Target, a DUF2240 family protein from a Thorarchaeota archaeon: MNGRDMLLVLAHLFRMKGSQVTIESAIDFLSFNCRYGLPSEVRKLLSTALNNEMISREGNTIKAEFLFDKQHLPLNLSAALGDKVSFKGDVQPLR

Starting binder, a nanobody numbered sequentially along its chain: QVQLVESGGGLVQAGGSLRLSCAASGSISSEIRMGWYRQAPGKQRELVAAITLSGRTKYADSVKGRFTISRDNAKNTVYLQMNSLKPGDTAVYYCNLAQVSYDFRGDYWGQGTQVTVSS

The predicted pose of the binder on its target:
């Protein structure tokens, strides 16, 4: 998964759930409602986003650190993602 | 495609103040944060202060209470107010912009502005 696709996935999340969301709600939305990827891969997405400062964390909540309302989301983001949310190598899932 | 224009450096006596400015332009729609780094001769570049679009800030321990970062989002400009300057603050100060890239994060740098604090 590349950084541009990760930005679009996160922009969809925050547009639908608000600028601050619980980690559990983010996983439910991205994995189960949107079916972007398995919960373990979504946790890796969140960890990668946190490590790159695209989001911040306070306890069990995450907050967007970019202009999620200003991103141009494709009409069918699932089709535009080429592959589901997936990470290679030793990316640690956000717990 | 990102331009960072810095201003405000110079020579100042210890205890004095300076205000740095950095204006960002170009393709910056996926900005994560802006900030200031500094590099003294023979040392590695270090973070001084950073600020997100929402106004969340971070400071190096050595400048807490003396330096304040702020931003004007309408102008895409960040400011570093530097008070109670010490000779140890002497360095080239670089404006930084981080934004999302294909490789997750890309960093952009200004040309640097010299700050010299004399005793």
């Amino acid at each position: 998964m590349n950084g541009r696709d990760m930005l679009l996935v996160l922009a969809h999340l925050f547009r639908m759930k608000g600028s601050q969301v619980t980690i559990e709600s983010a996983i439910d939305f991205l994995s189960f409602n949107c079916r972007y990827g398995l919960p373990s891969e979504v946790r890796k997405l969140l960890s990668t986003a946190l490590n790159n400062e695209m989001i911040s964390r306070e306890g069990n909540t995450i907050k967007a650190e970019f202009l999620f309302d200003k991103q141009h989301l494709p009409l069918n983001l699932s089709a535009a993602l080429g592959d589901k949310v997936s990470f290679k190598g030793d990316v640690q899932p956000l717990r | 495609q990102v331009q960072l224009v810095e201003s405000g450096g110079g020579l100042v006596q210890a205890g004095g103040s300076l205000r740095l400015s950095c204006a960002a332009s170009g393709s910056i729609s996926s900005e994560i944060r802006m900030g200031w780094y500094r590099q003294a001769p023979g040392k590695q570049r270090e973070l001084v202060a950073a600020i997100t679009l929402s106004g969340r800030t971070k400071y190096a321990d050595s400048v807490k209470g003396r330096f304040t970062i702020s931003r004007d989002n309408a102008k895409n400009t960040v400011y570093l107010q530097m008070n109670s300057l010490k000779p140890g603050d002497t360095a080239v100060y670089y404006c930084n912009l981080a934004q999302v890239s294909y490789d997750f994060r890309g960093d952009y740098w200004g040309q640097g502005t010299q700050v010299t604090v004399s005793s």

The site combines helical target residues, including G3, M6, L7, T48 and N52, with loop residues such as E53, M54 and E65 to L67. The binder's CDR3 lies against the helices, CDR2 meets target E65 and L67, and CDR1 reaches target E53 and Q71. Binder R33 and R105 both form salt bridges with target E53. All structures and outcomes here are computed predictions, not measurements. Every mutation is in the binder, and each round builds on the running best and is compared with it.

## Round 1

Q: How would binding shift if the binder took on E31K and I32S?

A: It is predicted to weaken greatly, so the starting design stays. In CDR1, E31 only grazes target E65 and F66, while I32 rests against target E53. The variant has no reliable pose, so the charge reversal and the loss of a hydrophobic side chain cannot be judged separately.

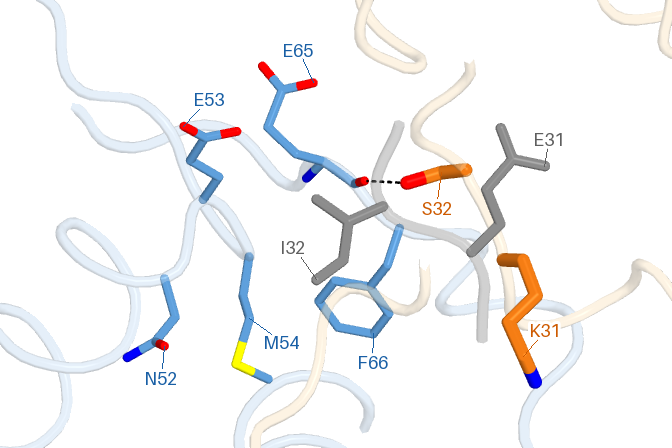
I32S and E31K near target E53, E65 and F66, with old side chains gray, new ones orange and target residues blue. The close-ups each come from a single predicted structure, whose polar contacts are dashed; the text goes by what most predictions agree on, which may be fewer bonds.

## Round 2

Q: Is the S30D, S101T variant better, worse or a tie?

A: A predicted tie, and neither mutation is kept. S30 in CDR1 hardly reaches the target, whereas D30 forms a salt bridge with target R4, lies against L7 and hydrogen-bonds to Q71. However, binder S29 loses its backbone hydrogen bond to Q71, and binder R56 sits near the like charge of target K63, which may cancel the gains. Position 101 in CDR3 stays peripheral.

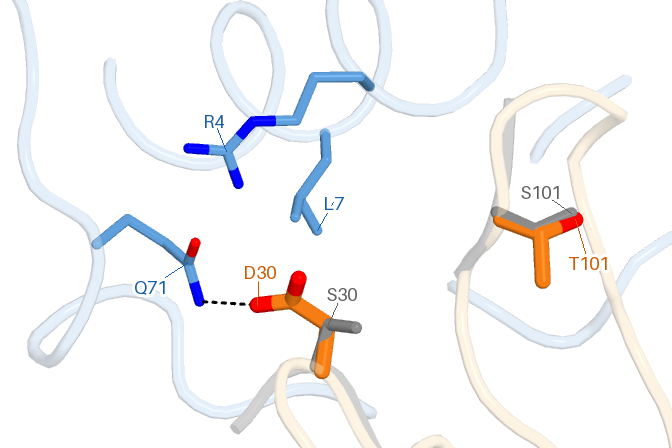
S30D and S101T with target R4, L7 and Q71.

## Round 3

Q: What is the net effect of E31S and V100I?

A: A predicted gain in binding, and this becomes the running best. I100 in CDR3 covers target G3, L7 and M54 as valine did, and its extra carbon may fill this nonpolar patch better. S31 still only brushes the target, but removes a negative charge near target E65. Binder L53 and S54 gain contacts with E65, while binder R56 trades its salt bridge there for contact with target S56. Either mutation could be responsible.

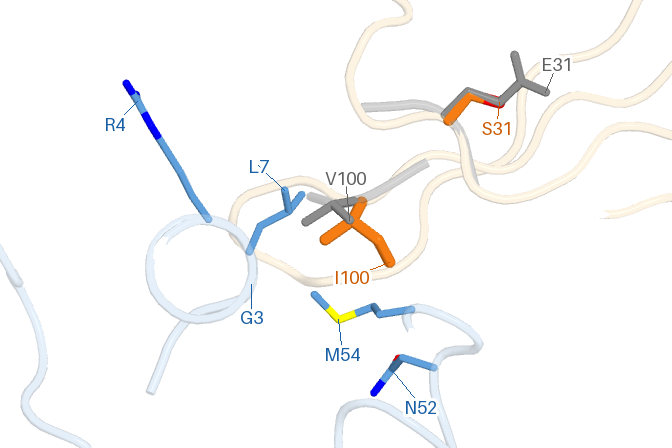
V100I and E31S with target G3, L7 and M54.

## Round 4

Q: Do T52D and R105K improve the fit?

A: No, predicted binding is far worse, and both are dropped. T52 in CDR2 touches and hydrogen-bonds to target E65, and R105 in CDR3 pairs with target E53. The variant finds no dependable pose. Lysine preserves the positive charge, whereas aspartate puts one acid beside another, making T52D the likelier cause.

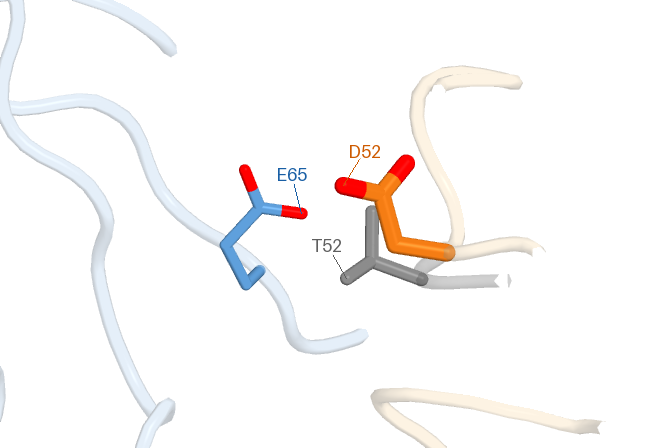
T52D beside target E65.

## Round 5

Q: How would binding respond to S31G and Y102S?

A: It would probably not shift, so the running best stands. Position 31 remains at the margin. In CDR3, S102 retains the tyrosine's contact with target N2 and its backbone-to-backbone hydrogen bond with G3. That bond needs no aromatic ring, which may explain the tolerance.

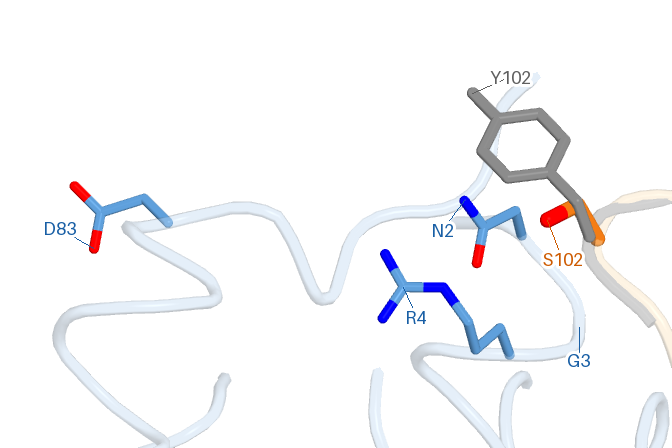
Y102S with target N2, G3 and R4.

## Round 6

Q: Does the L53V, R56I variant rate as better, worse or a tie?

A: Better, by prediction, and both CDR2 mutations are carried forward. V53 keeps the leucine's contacts with target E65, F66 and L67 and adds a backbone hydrogen bond to E65. Binder framework residue N73 now meets L67 too. R56 leaned on target S56, which I56 scarcely reaches. The shorter valine may let the loop settle closer, though its effect is not isolated.

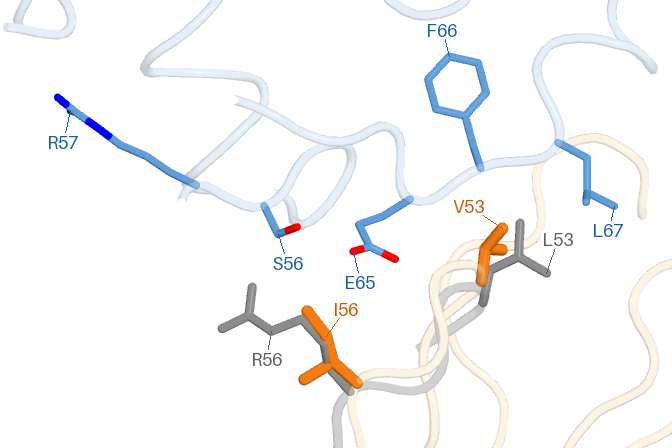
L53V and R56I with target S56, E65, F66 and L67.

## Round 7

Q: What do R33K and F104S do to binding overall?

A: They bring a large predicted loss and are discarded. In CDR1, K33 makes a salt bridge with target E53, which R33 only skims in the running best. But F104 in CDR3 spreads across target N2, G3, M6, T48, N52 and M54, and S104 holds no lasting contact. Losing that broad ring probably outweighs the ion pair.

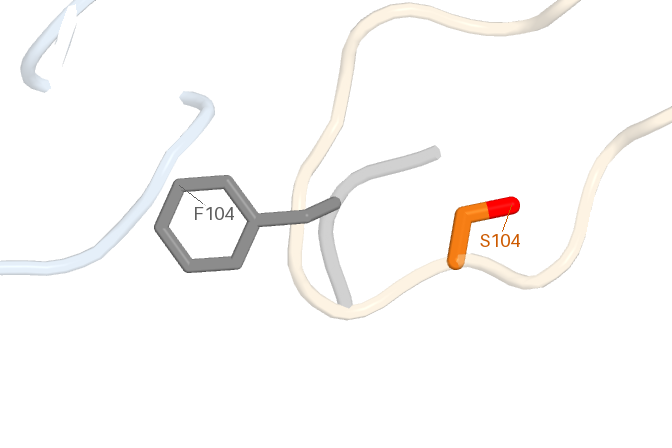
F104S, with the old binder laid onto the new pose and no target residue close enough to draw.

## Round 8

Q: Do S30N and V53I make the interface more complementary?

A: No, predicted binding worsens, and neither is kept. N30 turns the serine's faint contacts into packing against target L7 and a hydrogen bond to Q71. I53 still covers target E65 to L67 but lacks valine's backbone hydrogen bond, and binder N73 leaves L67. The added bulk may hold CDR2 away.

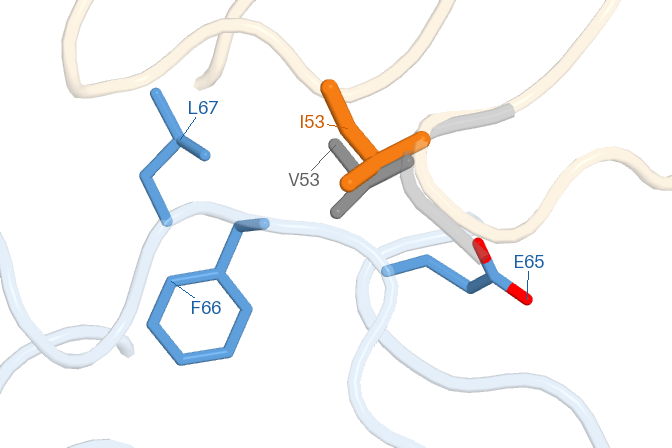
V53I against target E65, F66 and L67.

## Round 9

Q: Which way would S31Y and Y102T move binding?

A: It would likely weaken, so the running best stays. Y31 reaches target L67, which serine only brushed, and T102 preserves the contacts with target N2 and G3. Meanwhile binder N73 loses L67 and binder F104 loses target M54. The tyrosine may crowd its neighbours, but threonine could also contribute.

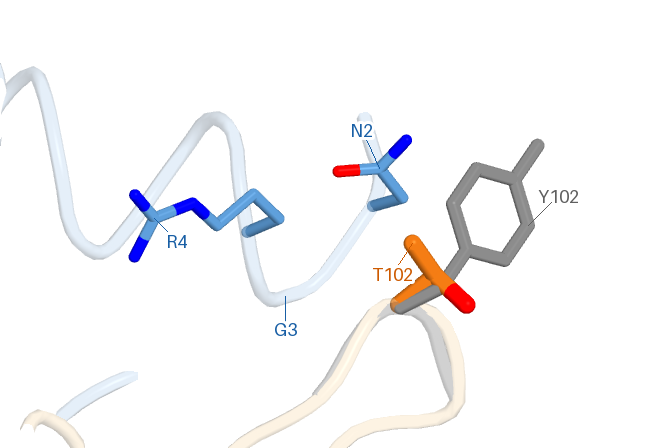
Y102T with target N2, G3 and R4.

## Round 10

Q: Better, worse or a tie for S101G with R105K?

A: Better in the prediction, making this the running best. K105 keeps the salt bridge with target E53 and adds contact with N52. G101, like serine, hardly touches target G3 and R4, though its flexibility may help CDR3 settle. Lysine is evidently acceptable at 105, which strengthens the suspicion of T52D in round 4.

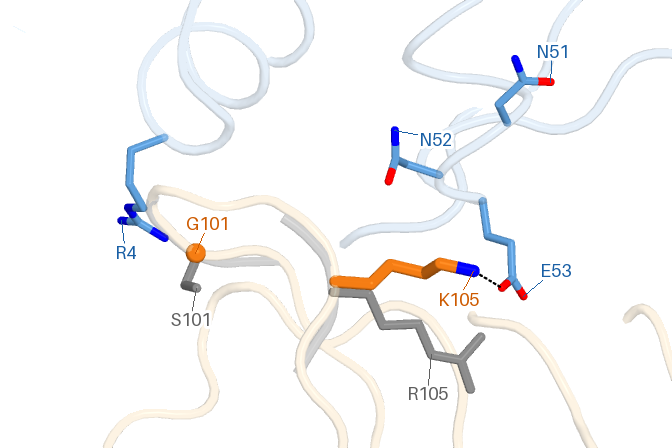
R105K and S101G with target R4, N52 and E53.

## Round 11

Q: What net change follows from Y102D and D107Y?

A: None is predicted, and neither is adopted. D102 gives up the tyrosine's packing against target N2 and R4 but holds the backbone hydrogen bond with G3, again suggesting that the main chain matters most here. Position 107 in CDR3 makes no stable target contact as either residue.

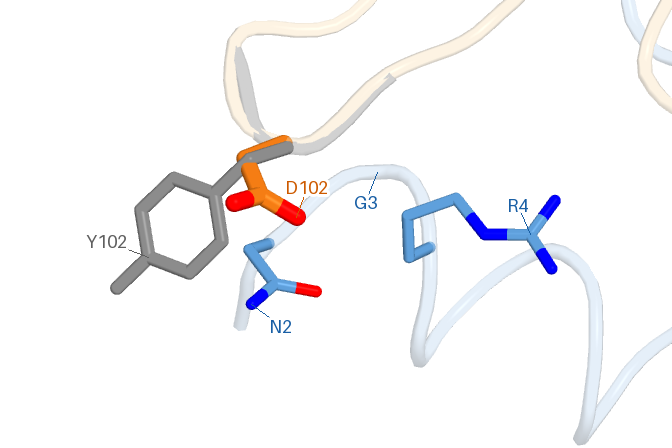
Y102D with target N2, G3 and R4.

## Round 12

Q: Is the fit improved by V53I and G101S?

A: No, binding is expected to worsen, and both are dropped. I53 loses valine's backbone hydrogen bond to target E65 and its contact with F66, and binder N73 again parts from L67. Position 101 stays marginal. The echo of round 8 points to isoleucine, although giving up glycine may cost something too.

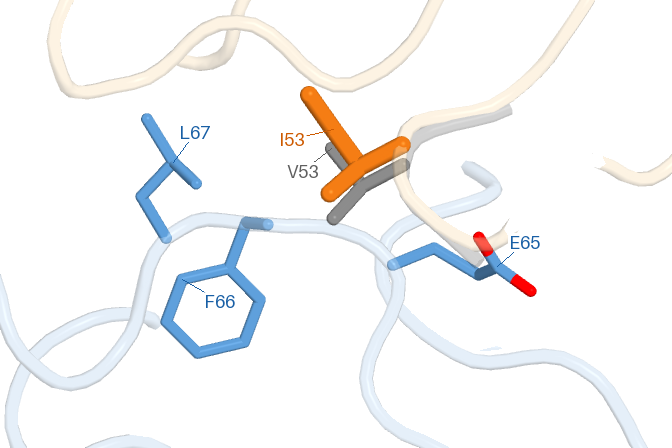
V53I beside target E65, F66 and L67.

## Round 13

Q: How would binding change with S29G and I100F?

A: It would likely weaken sharply, so neither is kept. G29 in CDR1 retains the serine's backbone hydrogen bond to target Q71. F100 adds target N52 to the isoleucine's contacts, but binder F104 loses target N2, T48 and M54. The new ring seems to displace the existing one.

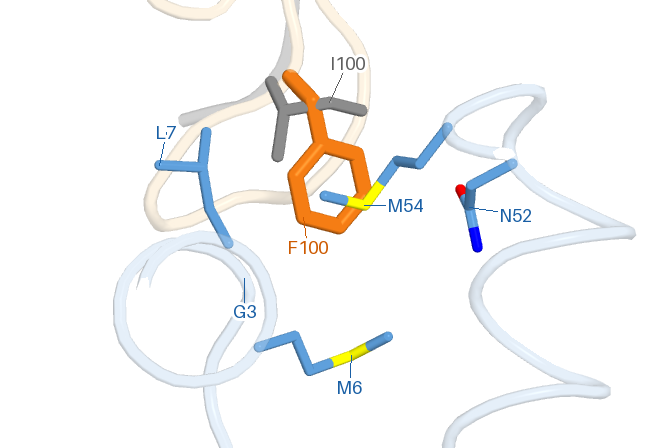
I100F with target G3, M6, L7, N52 and M54.

## Round 14

Q: Is the I56A, I100H variant better, worse or level?

A: Far worse, as modelled, and it is set aside. A56 loses the isoleucine's already faint contacts. H100 abandons target G3, L7 and M54 for a hydrogen bond to the backbone of target N52. The pose shifts, and binder Y102 moves against target M6 and T48, losing its backbone bond with G3. A polar ring probably suits this nonpolar patch poorly.

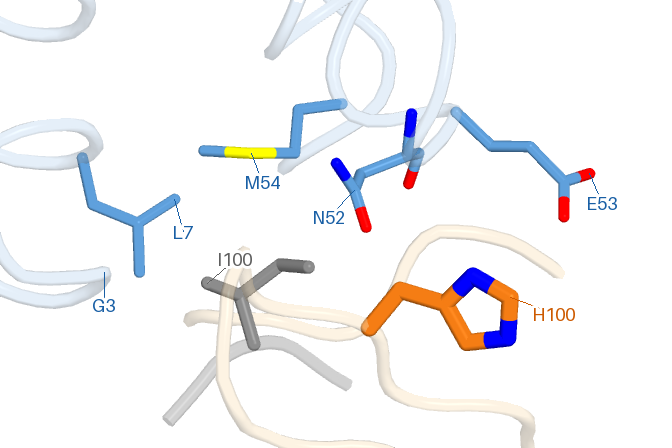
I100H with target G3, L7, N52 and M54.

## Round 15

Q: What is the net result of R33Q and Y102W?

A: A large predicted loss, leaving the running best unchanged. R33 forms a salt bridge with target E53 in the running best, which neutral Q33 cannot. W102 keeps all the tyrosine's contacts. Binder V53 also loses its backbone bond to target E65, and binder K105 leaves target N52. The missing charge is the more visible cause, though tryptophan's bulk may contribute.

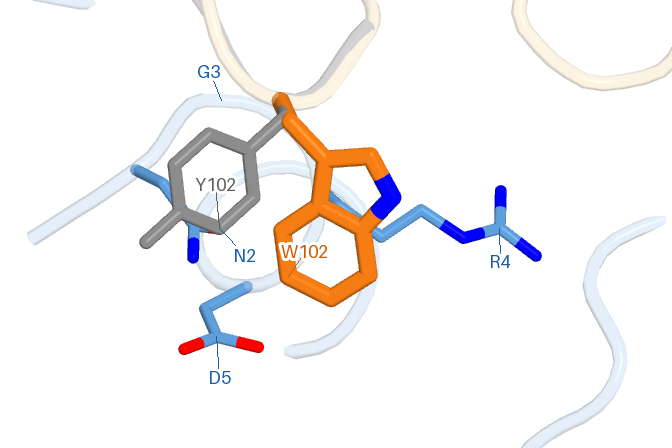
Y102W with target N2, G3 and R4.

## Round 16

Q: Do R33E and S54F improve complementarity?

A: No, predicted binding falls steeply, and both are dropped. No trustworthy pose emerges. E33 would face target E53 with a like charge. In CDR2, S54 touches target K63 and hydrogen-bonds to E65 through both backbone and side chain, and phenylalanine swaps its hydroxyl for a bulky ring. Either change could be enough.

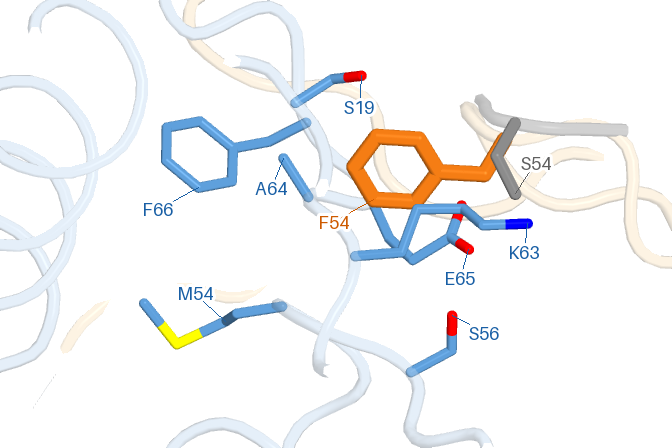
S54F, with the variant laid onto the earlier design's pose, near target K63, A64 and E65.

## Round 17

Q: Where would S31T and S54Y take binding?

A: It would probably weaken greatly, so neither is kept. T31 is as peripheral as serine. Y54 stretches along target A64 to L67 and hydrogen-bonds to the F66 backbone, but the hydrogen bonds from binder positions 52, 53 and 54 to target E65 vanish. The large ring appears to break up that network.

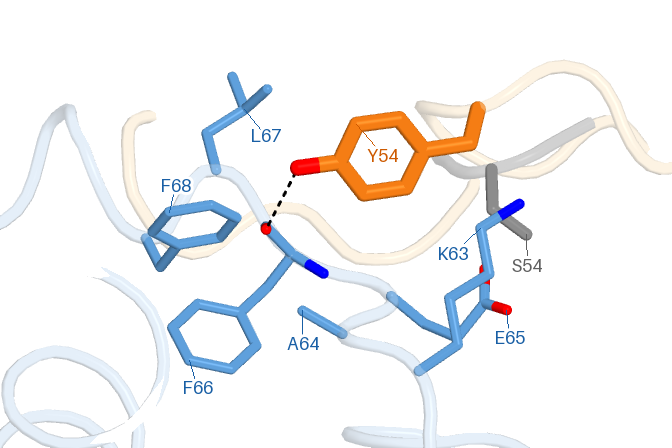
S54Y along target A64, E65, F66 and L67.

## Round 18

Q: Better, worse or a tie for R33Q with S54G?

A: Far worse in the prediction, and both are discarded. Q33 again forfeits the salt bridge with target E53. G54 makes backbone hydrogen bonds to target K63 and E65 but lacks the serine's hydroxyl, and binder V53, N73 and K105 each lose a contact. The resemblance to round 15 implicates R33Q without clearing glycine.

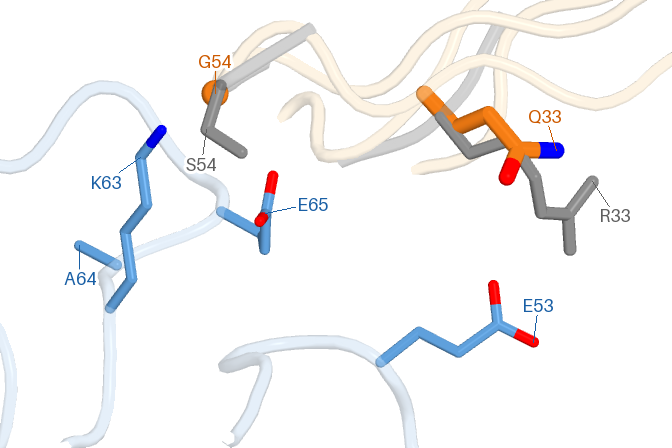
S54G and R33Q with target E53, K63 and E65.

## Round 19

Q: What is the overall effect of V53F and F104L?

A: A large predicted loss, so the running best stands. F53 covers target E65 to L67 without valine's backbone hydrogen bond. L104 keeps target G3, M6 and N52 but misses N2, T48 and M54. One side chain seems too large and the other too small, and their shares cannot be separated.

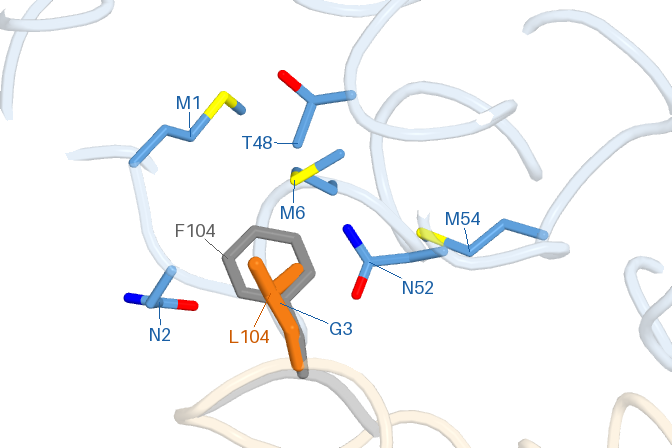
F104L with target N2, G3, M6, T48, N52 and M54.

## The final design

The best design overall comes from round 10 and carries E31S, L53V, R56I, V100I, S101G and R105K. Its modelled interface is confident, and it is predicted to bind far better than the start.

Final sequence: QVQLVESGGGLVQAGGSLRLSCAASGSISSSIRMGWYRQAPGKQRELVAAITVSGITKYADSVKGRFTISRDNAKNTVYLQMNSLKPGDTAVYYCNLAQIGYDFKGDYWGQGTQVTVSS

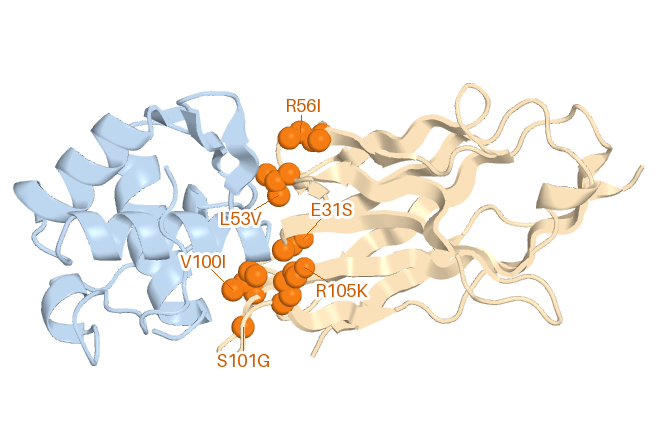
The final complex, with the target pale blue, the binder pale orange and side chains that differ from the start as orange spheres.

## What this target wants

The predictions favor a hydrophobic core in CDR3, with isoleucine at binder position 100 against target G3, L7 and M54, and phenylalanine at 104 spanning the surface around target M6 and T48. Position 102 contributes a backbone hydrogen bond to target G3 and can accommodate serine or aspartate. Around target E53, they favor positive charges, binder R33 and K105, with I32 alongside. In CDR2 they favor compact residues, T52, V53 and S54, that hydrogen-bond to target E65, with V53 and binder N73 resting against target L67.

Because mutations came in pairs, individual causes remain inferences. Still, the predictions argue against acids facing target E53 or E65, a neutral residue at binder position 33, added bulk at 53 or 54, rings at 100 and smaller side chains at 104. New contacts tend not to pay when they displace established ones.